# Fitting a minibinder around a histidine loop

A histidine in a surface loop sits at the middle of this binding site on 6-carboxy-5,6,7,8-tetrahydropterin synthase from Thermoproteota. A 66-residue minibinder meets it with side chains from a loop, a helix and neighbouring strands. Every structure and binding outcome here comes from computation, with no experiment behind it.

Target sequence: MPRYLVVYTTYVVAGHALKNHSGPCRNPHGHNYVVRVWVERVDHSLDNLNMVIDYYMLKRSVDSVLSELDHANLNEVLGVDNPTSELLASWLAKRVAEKLGGEYRVARVEVCETPDFCAIYEP

Starting binder: GLEDYEELPKDVSREERKRLGVTKQPDFKFEHPDLTLVDAERDKDGNIYLFAFDKNFKSRFLLKRN

Computed backbone of the complex, before any changes:
């Protein structure tokens, strides 16, 4: 069965401390996280304009969620001692799904801490 | 030092940064014993915006006007 997905790529600047890590990552530091969010319709269709989702609606929904993280301490926002890219990806998937409502599904979130390393969450 | 910087009471929003036309300054030199620099941006007028953490891991926002 074919699937139509739309992806929005953006970034967020935030910091974390991996308190149980043995190296410098245990101390506060920050990243420019690249974030990608894939969305599909729950019924796998296109709407009456042949779209999965309006791009500006997707952008506003994701950016609204990211404003909670922007220039923030992820340990506090996520409420965990080791806010990894994996946990950030799942946190974003849940919050974006809440913003989009029930006709859309967040199919995948990718969070890249650096260009070389990305974590992916698929609900 | 901090003598050339004013502290902003809150973060500049993502929308305002787009309007200001900020660009990342990844090699920006800033050292202070009480702050850890995370990010530096420069707007179209040459103003510098810093995001740092203090010793209590709280976000601090600094502006250097051109």
């Amino acid at each position: 069965m074919p699937r139509y997905l739309v992806v929005y790529t953006t970034y967020v600047v935030a910091g974390h401390a991996l308190k149980n890590h043995s190296g410098p990552c245990r101390n506060p530091h920050g990243h420019n996280y690249v974030v990608r969010v894939w969305v599909e319709r729950v019924d796998h269709s296109l709407d009456n304009l042949n779209m999965v989702i309006d791009y500006y609606m997707l952008k506003r929904s994701v950016d609204s969620v990211l404003s909670e993280l922007d220039h923030a301490n992820l340990n506090e926002v996520l409420g965990v001692d080791n806010p990894t890219s994996e946990l950030l990806a799942s946190w974003l998937a849940k919050r974006v799904a809440e913003k989009l409502g029930g006709e859309y599904r967040v199919a995948r979130v990718e969070v890249c801490e650096t260009p070389d390393f990305c974590a992916i969450y698929e609900p | 030092g901090l003598e050339d910087y004013e502290e902003l009471p809150k973060d500049v929003s993502r929308e305002e940064r787009k309007r200001l036309g900020v660009t990342k300054q990844p090699d920006f030199k800033f050292e202070h014993p009480d702050l850890t620099l995370v990010d530096a941006e420069r707007d179209k007028d040459g103003n510098i915006y810093l995001f740092a953490f203090d010793k209590n891991f709280k976000s601090r926002f600094l502006l250097k006007r051109n």

That histidine is the target's H71, in a loop running from D70 to N73. The site also takes in the target's strand from Y11 to H16 and a stretch from P28 to N32. Each mutant below is built on the best design so far and ranked against it.

## Strands 3 and 4 along the histidine loop

Within the binder, F61Y increases predicted affinity for the target. On strand 4, F61 rests against target H71. Tyrosine keeps that contact and adds a hydrogen bond to the histidine's backbone, a plausible source of the gain. Other contacts shift too: binder D39 gains a hydrogen bond to H71, while binder S59 loses one. Y61 is carried forward.

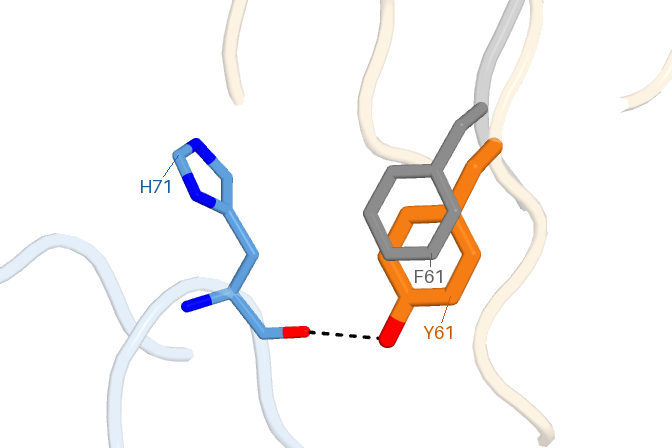
F61Y beside target H71, with the old side chain in gray, the new one in orange and the target in blue. Here and below, any dashes link polar atoms that lie close in one sampled model; the text goes by what most predictions agree on, which may be fewer bonds.

With S59I, the modelled binder may well hold the target much as before. The strand 4 serine now only grazes target H71, A72 and N73, whereas isoleucine settles against A72 and N73. Binder F51 loses its contact with A72, however, so the changes may cancel. S59 stays.

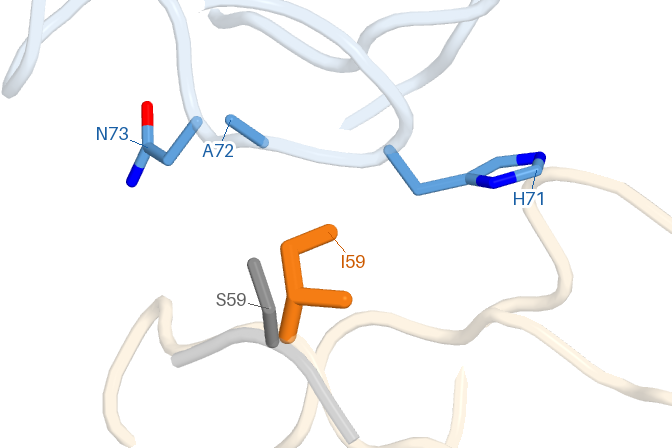
S59I beside target H71, A72 and N73.

F57V is predicted to be a large setback. Also on strand 4, F57 spreads its ring across target H16, A17, K19, P28, N73 and N75. Valine keeps the backbone hydrogen bond to N73 but otherwise reaches only P28, and is probably too short to cover this patch.

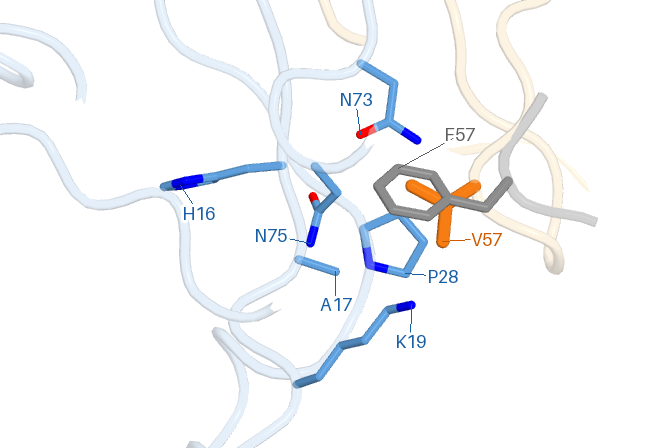
F57V among target H16, A17, K19, P28, N73 and N75.

The F51Y substitution raises the binder's computed affinity. From strand 3, F51 lies against target A14, H71 and A72. Tyrosine gives up A14 but keeps the others and hydrogen-bonds to the backbone of A72. As at binder position 61, a ring tipped with a hydroxyl seems to suit a loop whose backbone offers polar partners. Y51 joins the best design so far.

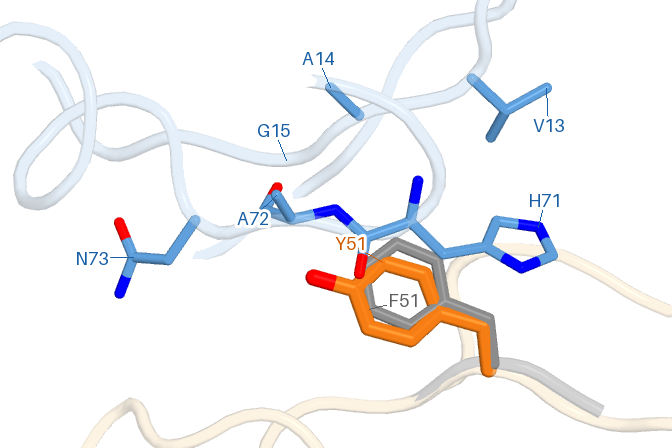
F51Y between target V13 to G15 and H71 to N73.

With K24H and Y51F together, predicted binding stays about the same. In a binder loop, histidine loses most of the lysine's contact with target Y11. Phenylalanine at 51 drops the hydrogen bond to target A72 and regains A14. Elsewhere, binder D11 no longer sits close to the like charge of target D70, which might offset the losses. Neither substitution is kept.

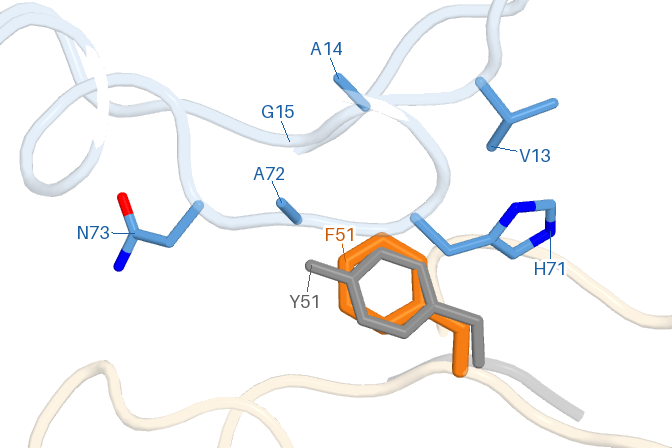
Y51F near target V13, A14, H71 and A72.

## The patch around target P28 and N73

F53L is likely a setback for modelled binding. On strand 3, F53 touches target G15, P28 and N73. Leucine holds G15 and P28 but trades N73 for H29, and binder F57 also stops nestling against N73. The flat ring may both bridge this patch and support its neighbour.

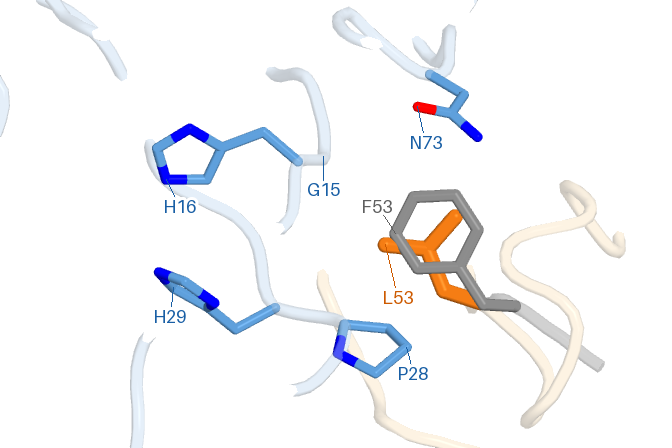
F53L among target G15, H16, P28, H29 and N73.

Made again, now alongside Y51, F57V sharply decreases predicted affinity. The phenylalanine covers target H16, A17, P28, N73 and N75, while the valine mutant cannot be placed reliably on the target. There are no new contacts to interpret, but the result agrees with the earlier one.

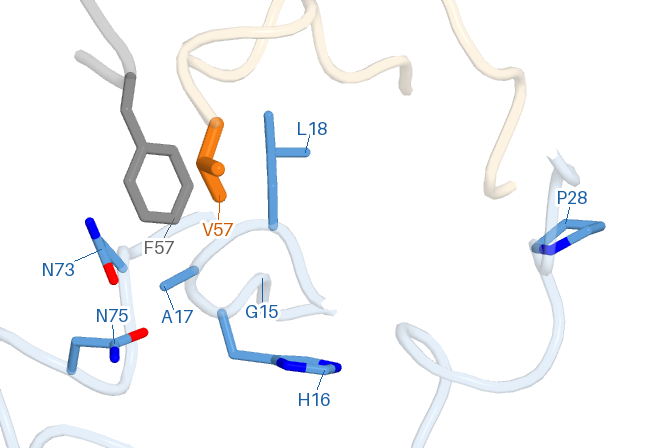
F57V with target G15 to L18, P28, N73 and N75.

## Helix 1 and the aromatic face

With R14A and F53S, the binder is expected to bind far less avidly. On helix 1, R14 hydrogen-bonds to target T10 and the Y11 backbone and forms a salt bridge with D70. Alanine can do none of this, and serine lacks the ring that spans target G15, P28 and N73. No dependable bound structure emerges, and the two effects cannot be separated.

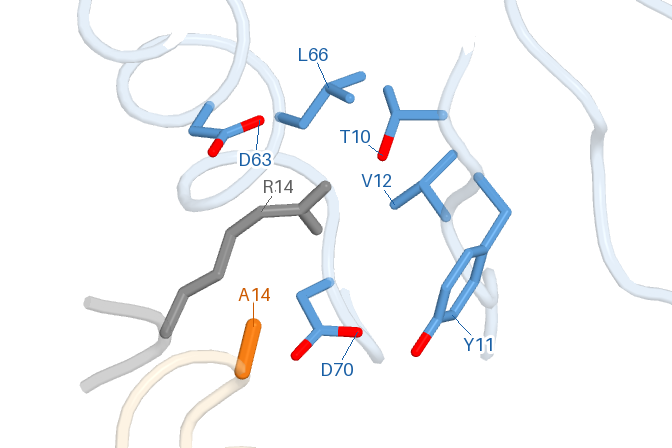
R14A near target T10, Y11, D63, L66 and D70.

Pairing R14H with F57D is likely a major setback in the predictions. Histidine lacks arginine's reach and reliable charge for meeting target D70, while aspartate puts a small charged group where a broad ring lay against target H16, A17 and P28. Either could hurt, but the complex is too uncertain to say how.

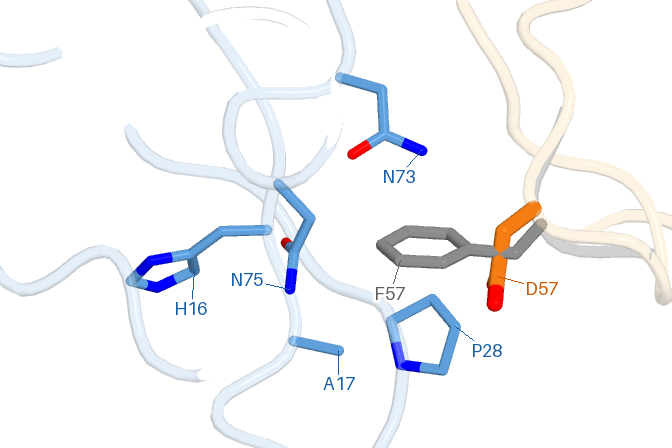
F57D laid onto the earlier design's pose, with target H16, A17, P28, N73 and N75.

Together, R14F and K29E lower the binder's computed affinity. Phenylalanine lies along target D63, L66, S67 and D70, but forfeits the arginine's hydrogen bonds and salt bridge. A greasy ring may be a poor partner for those aspartates. Binder position 29, in a loop, makes no lasting target contact before or after, though its charge reversal could still contribute.

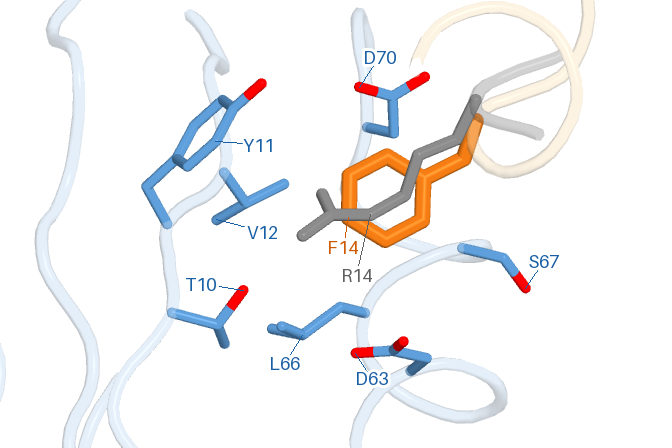
R14F near target T10, Y11, D63, L66, S67 and D70.

With F53Q, the modelled binder may well grip far less tightly. Where the ring sat against target G15, P28 and N73, glutamine only brushes G15, H16 and N73. Binder F57 also loses packing against target H16, N73 and N75, again suggesting that these rings work together.

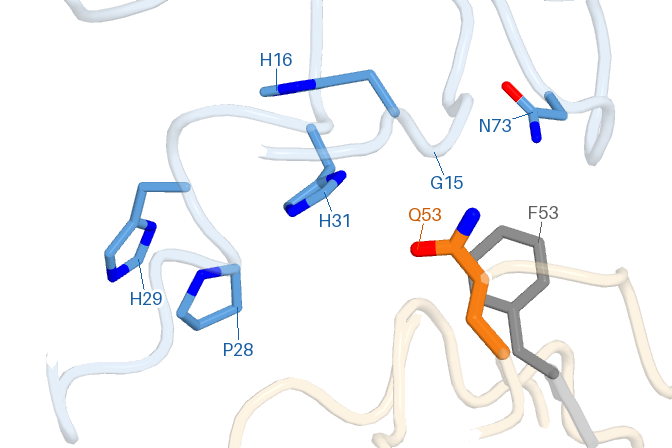
F53Q among target G15, H16, P28, H29, H31 and N73.

R17H with F53H is predicted to be a severe setback. The first removes the helix 1 arginine that forms a salt bridge with target D70. The second offers a smaller, more polar ring to target G15, P28 and N73. This mutant has no trustworthy placement, and neither substitution can take the blame alone.

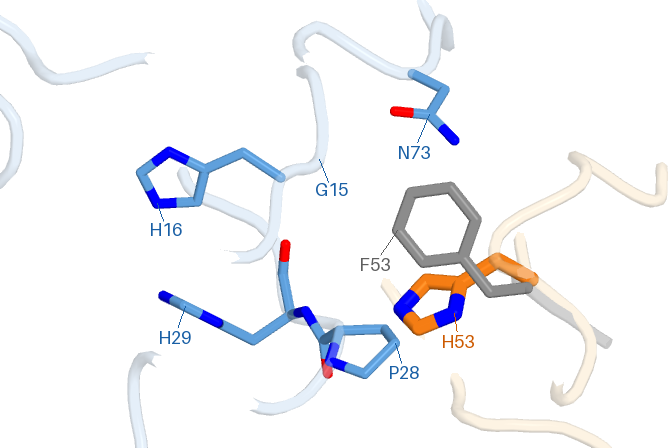
F53H laid onto the earlier design's pose, with target G15, H16, P28, H29 and N73.

## Side chains facing target A72

The Y51L substitution greatly reduces expected affinity. Leucine has neither the flat ring that rests on target H71 and A72 nor the hydroxyl to bond with the A72 backbone. Its own contacts cannot be read with confidence, but phenylalanine is better tolerated here, which suggests that aromatic shape matters.

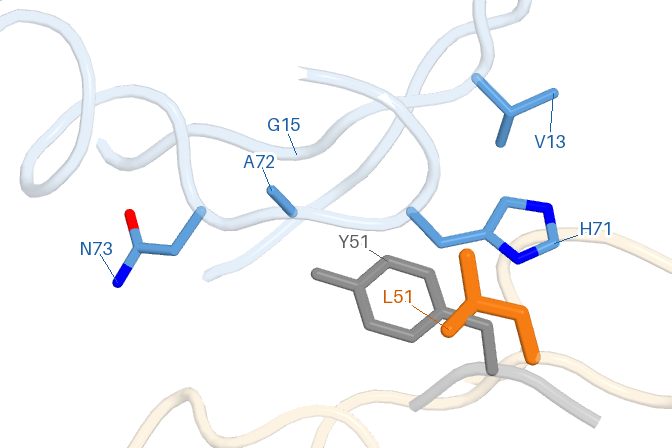
Y51L near target V13, G15, H71, A72 and N73.

With V12P and Y51F, the binder is predicted to bind less avidly. Neither valine nor proline at binder loop position 12 holds a steady target contact. F51 still meets target H71 and A72 but loses the backbone hydrogen bond. That is a plausible cost, though the proline may contribute, and Y51F made little difference when paired with K24H.

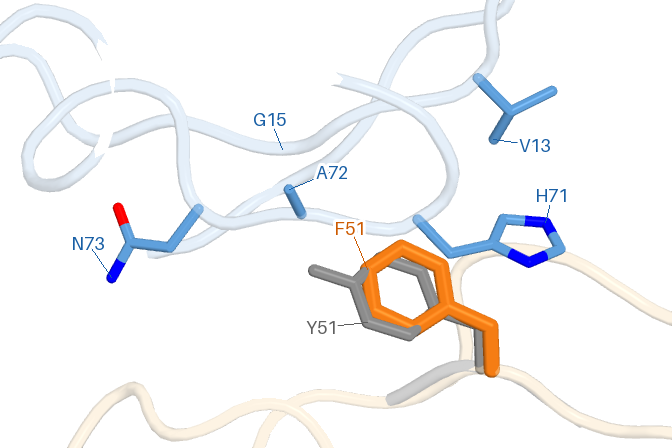
Y51F with target V13, G15, H71, A72 and N73.

S59F is likely a large step back in computed binding. Phenylalanine presses against target H71 and A72, which serine only skims, while binder D39 loses its hydrogen bond to H71 and binder R14 loses its bond to target T10. Since isoleucine was tolerated, the larger ring may be crowding the loop. The best design so far still carries just F61Y and F51Y.

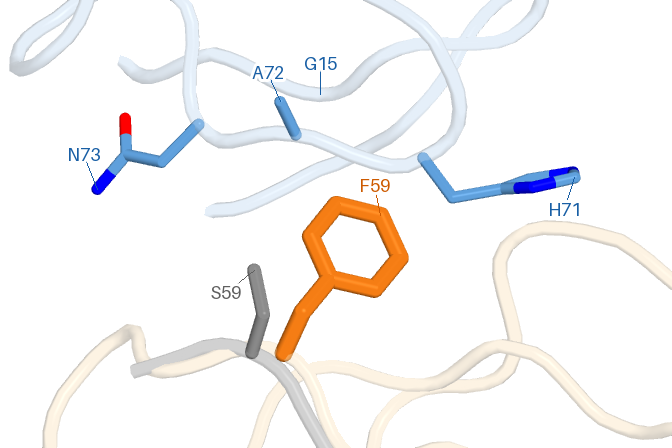
S59F beside target G15, H71, A72 and N73.

## Around target D70 and H29

Within the binder, D11F and V38I together increase predicted affinity. Loop residue D11 hydrogen-bonds to target H71 but sits near the negative charge of target D70. Phenylalanine gives up that bond, stays against H71 and removes the likely repulsion. On strand 2, V38 only grazes target V13, A14 and G30, whereas the longer isoleucine reaches H29. Either substitution could account for the gain, and both are carried forward.

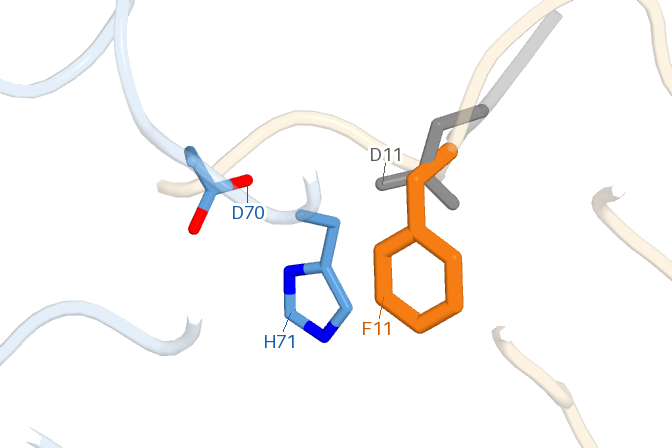
D11F beside target D70 and H71.

With V12P and R14V, the modelled binder may well bind more avidly. Binder position 12 just brushes target D70 before and after. V14 has no steady target contact, giving up the arginine's hydrogen bonds to target T10 and Y11, its salt bridge with D63 and its packing against L66 and D70. Binder I38 picks up target G30, but the contacts do not really explain the gain. Both substitutions are kept.

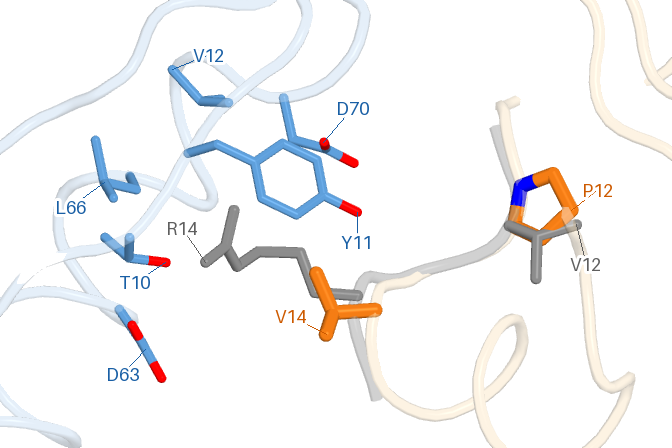
R14V and V12P near target T10, Y11, D63, L66 and D70.

## The surface from target H16 to K19

F57G is predicted to be a heavy setback. Glycine preserves the backbone hydrogen bond to target N73, but all the ring's packing against H16, A17, K19, P28, N73 and N75 disappears. Binder F53 gains a contact with target H16, apparently too little to compensate.

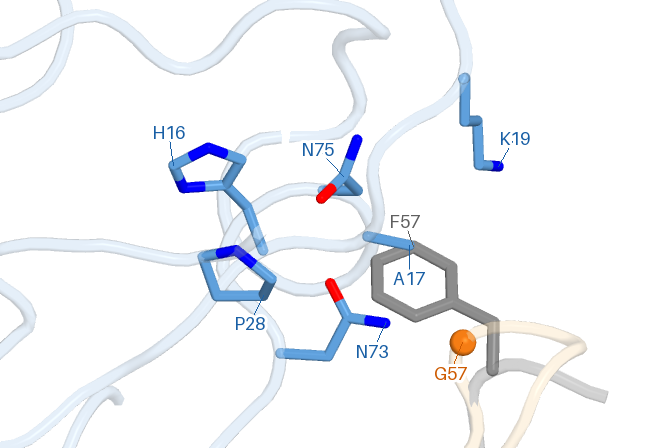
F57G among target H16, A17, K19, P28, N73 and N75.

Combined, I38L and F57Q sharply decrease the binder's computed affinity. Leucine only skims target H29 and G30, where isoleucine sat snugly. Glutamine keeps the backbone bond to target N73 but lies against only A17. The other position 57 mutants make the lost ring the likelier cause, although this pair does not isolate it.

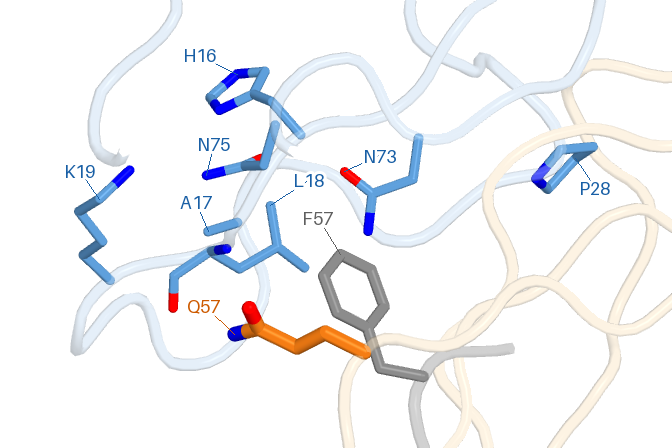
F57Q with target H16 to K19, P28, N73 and N75.

## The whole interface

The best design overall carries D11F, V12P, R14V, V38I, F51Y and F61Y. It ranks far above the start, and its interface is predicted with confidence.

Final binder: GLEDYEELPKFPSVEERKRLGVTKQPDFKFEHPDLTLIDAERDKDGNIYLYAFDKNFKSRYLLKRN

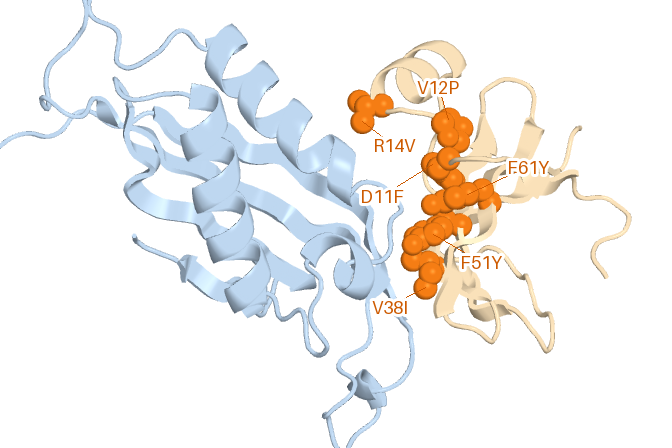
The final complex, with the target in pale blue, the binder in pale orange and the side chains that differ from the start as orange spheres.

Above all, the predictions favor an aromatic face on binder strands 3 and 4. Phenylalanine at 57 covers the target surface around H16, A17 and P28, and phenylalanine at 53 spans target G15, P28 and N73. Every mutant that replaces either ring ranks lower. At binder positions 51 and 61, tyrosine is favored, probably because it can hydrogen-bond to the backbone of the target's histidine loop.

Around that core, the predictions favor phenylalanine at binder position 11 with isoleucine at 38, and proline at 12 with valine at 14, each supported only as a pair. Arginine at 14 is dispensable in that setting despite its polar contacts. In the final model, binder D39 hydrogen-bonds to target H71, and binder R17 and K58 form salt bridges with target D70 and E76 respectively, though none is tested alone.

The substitutions to avoid, on these predictions, are smaller or more polar side chains at binder positions 53 and 57, leucine in place of the ring at 51, and a bulky ring at 59, where serine is enough.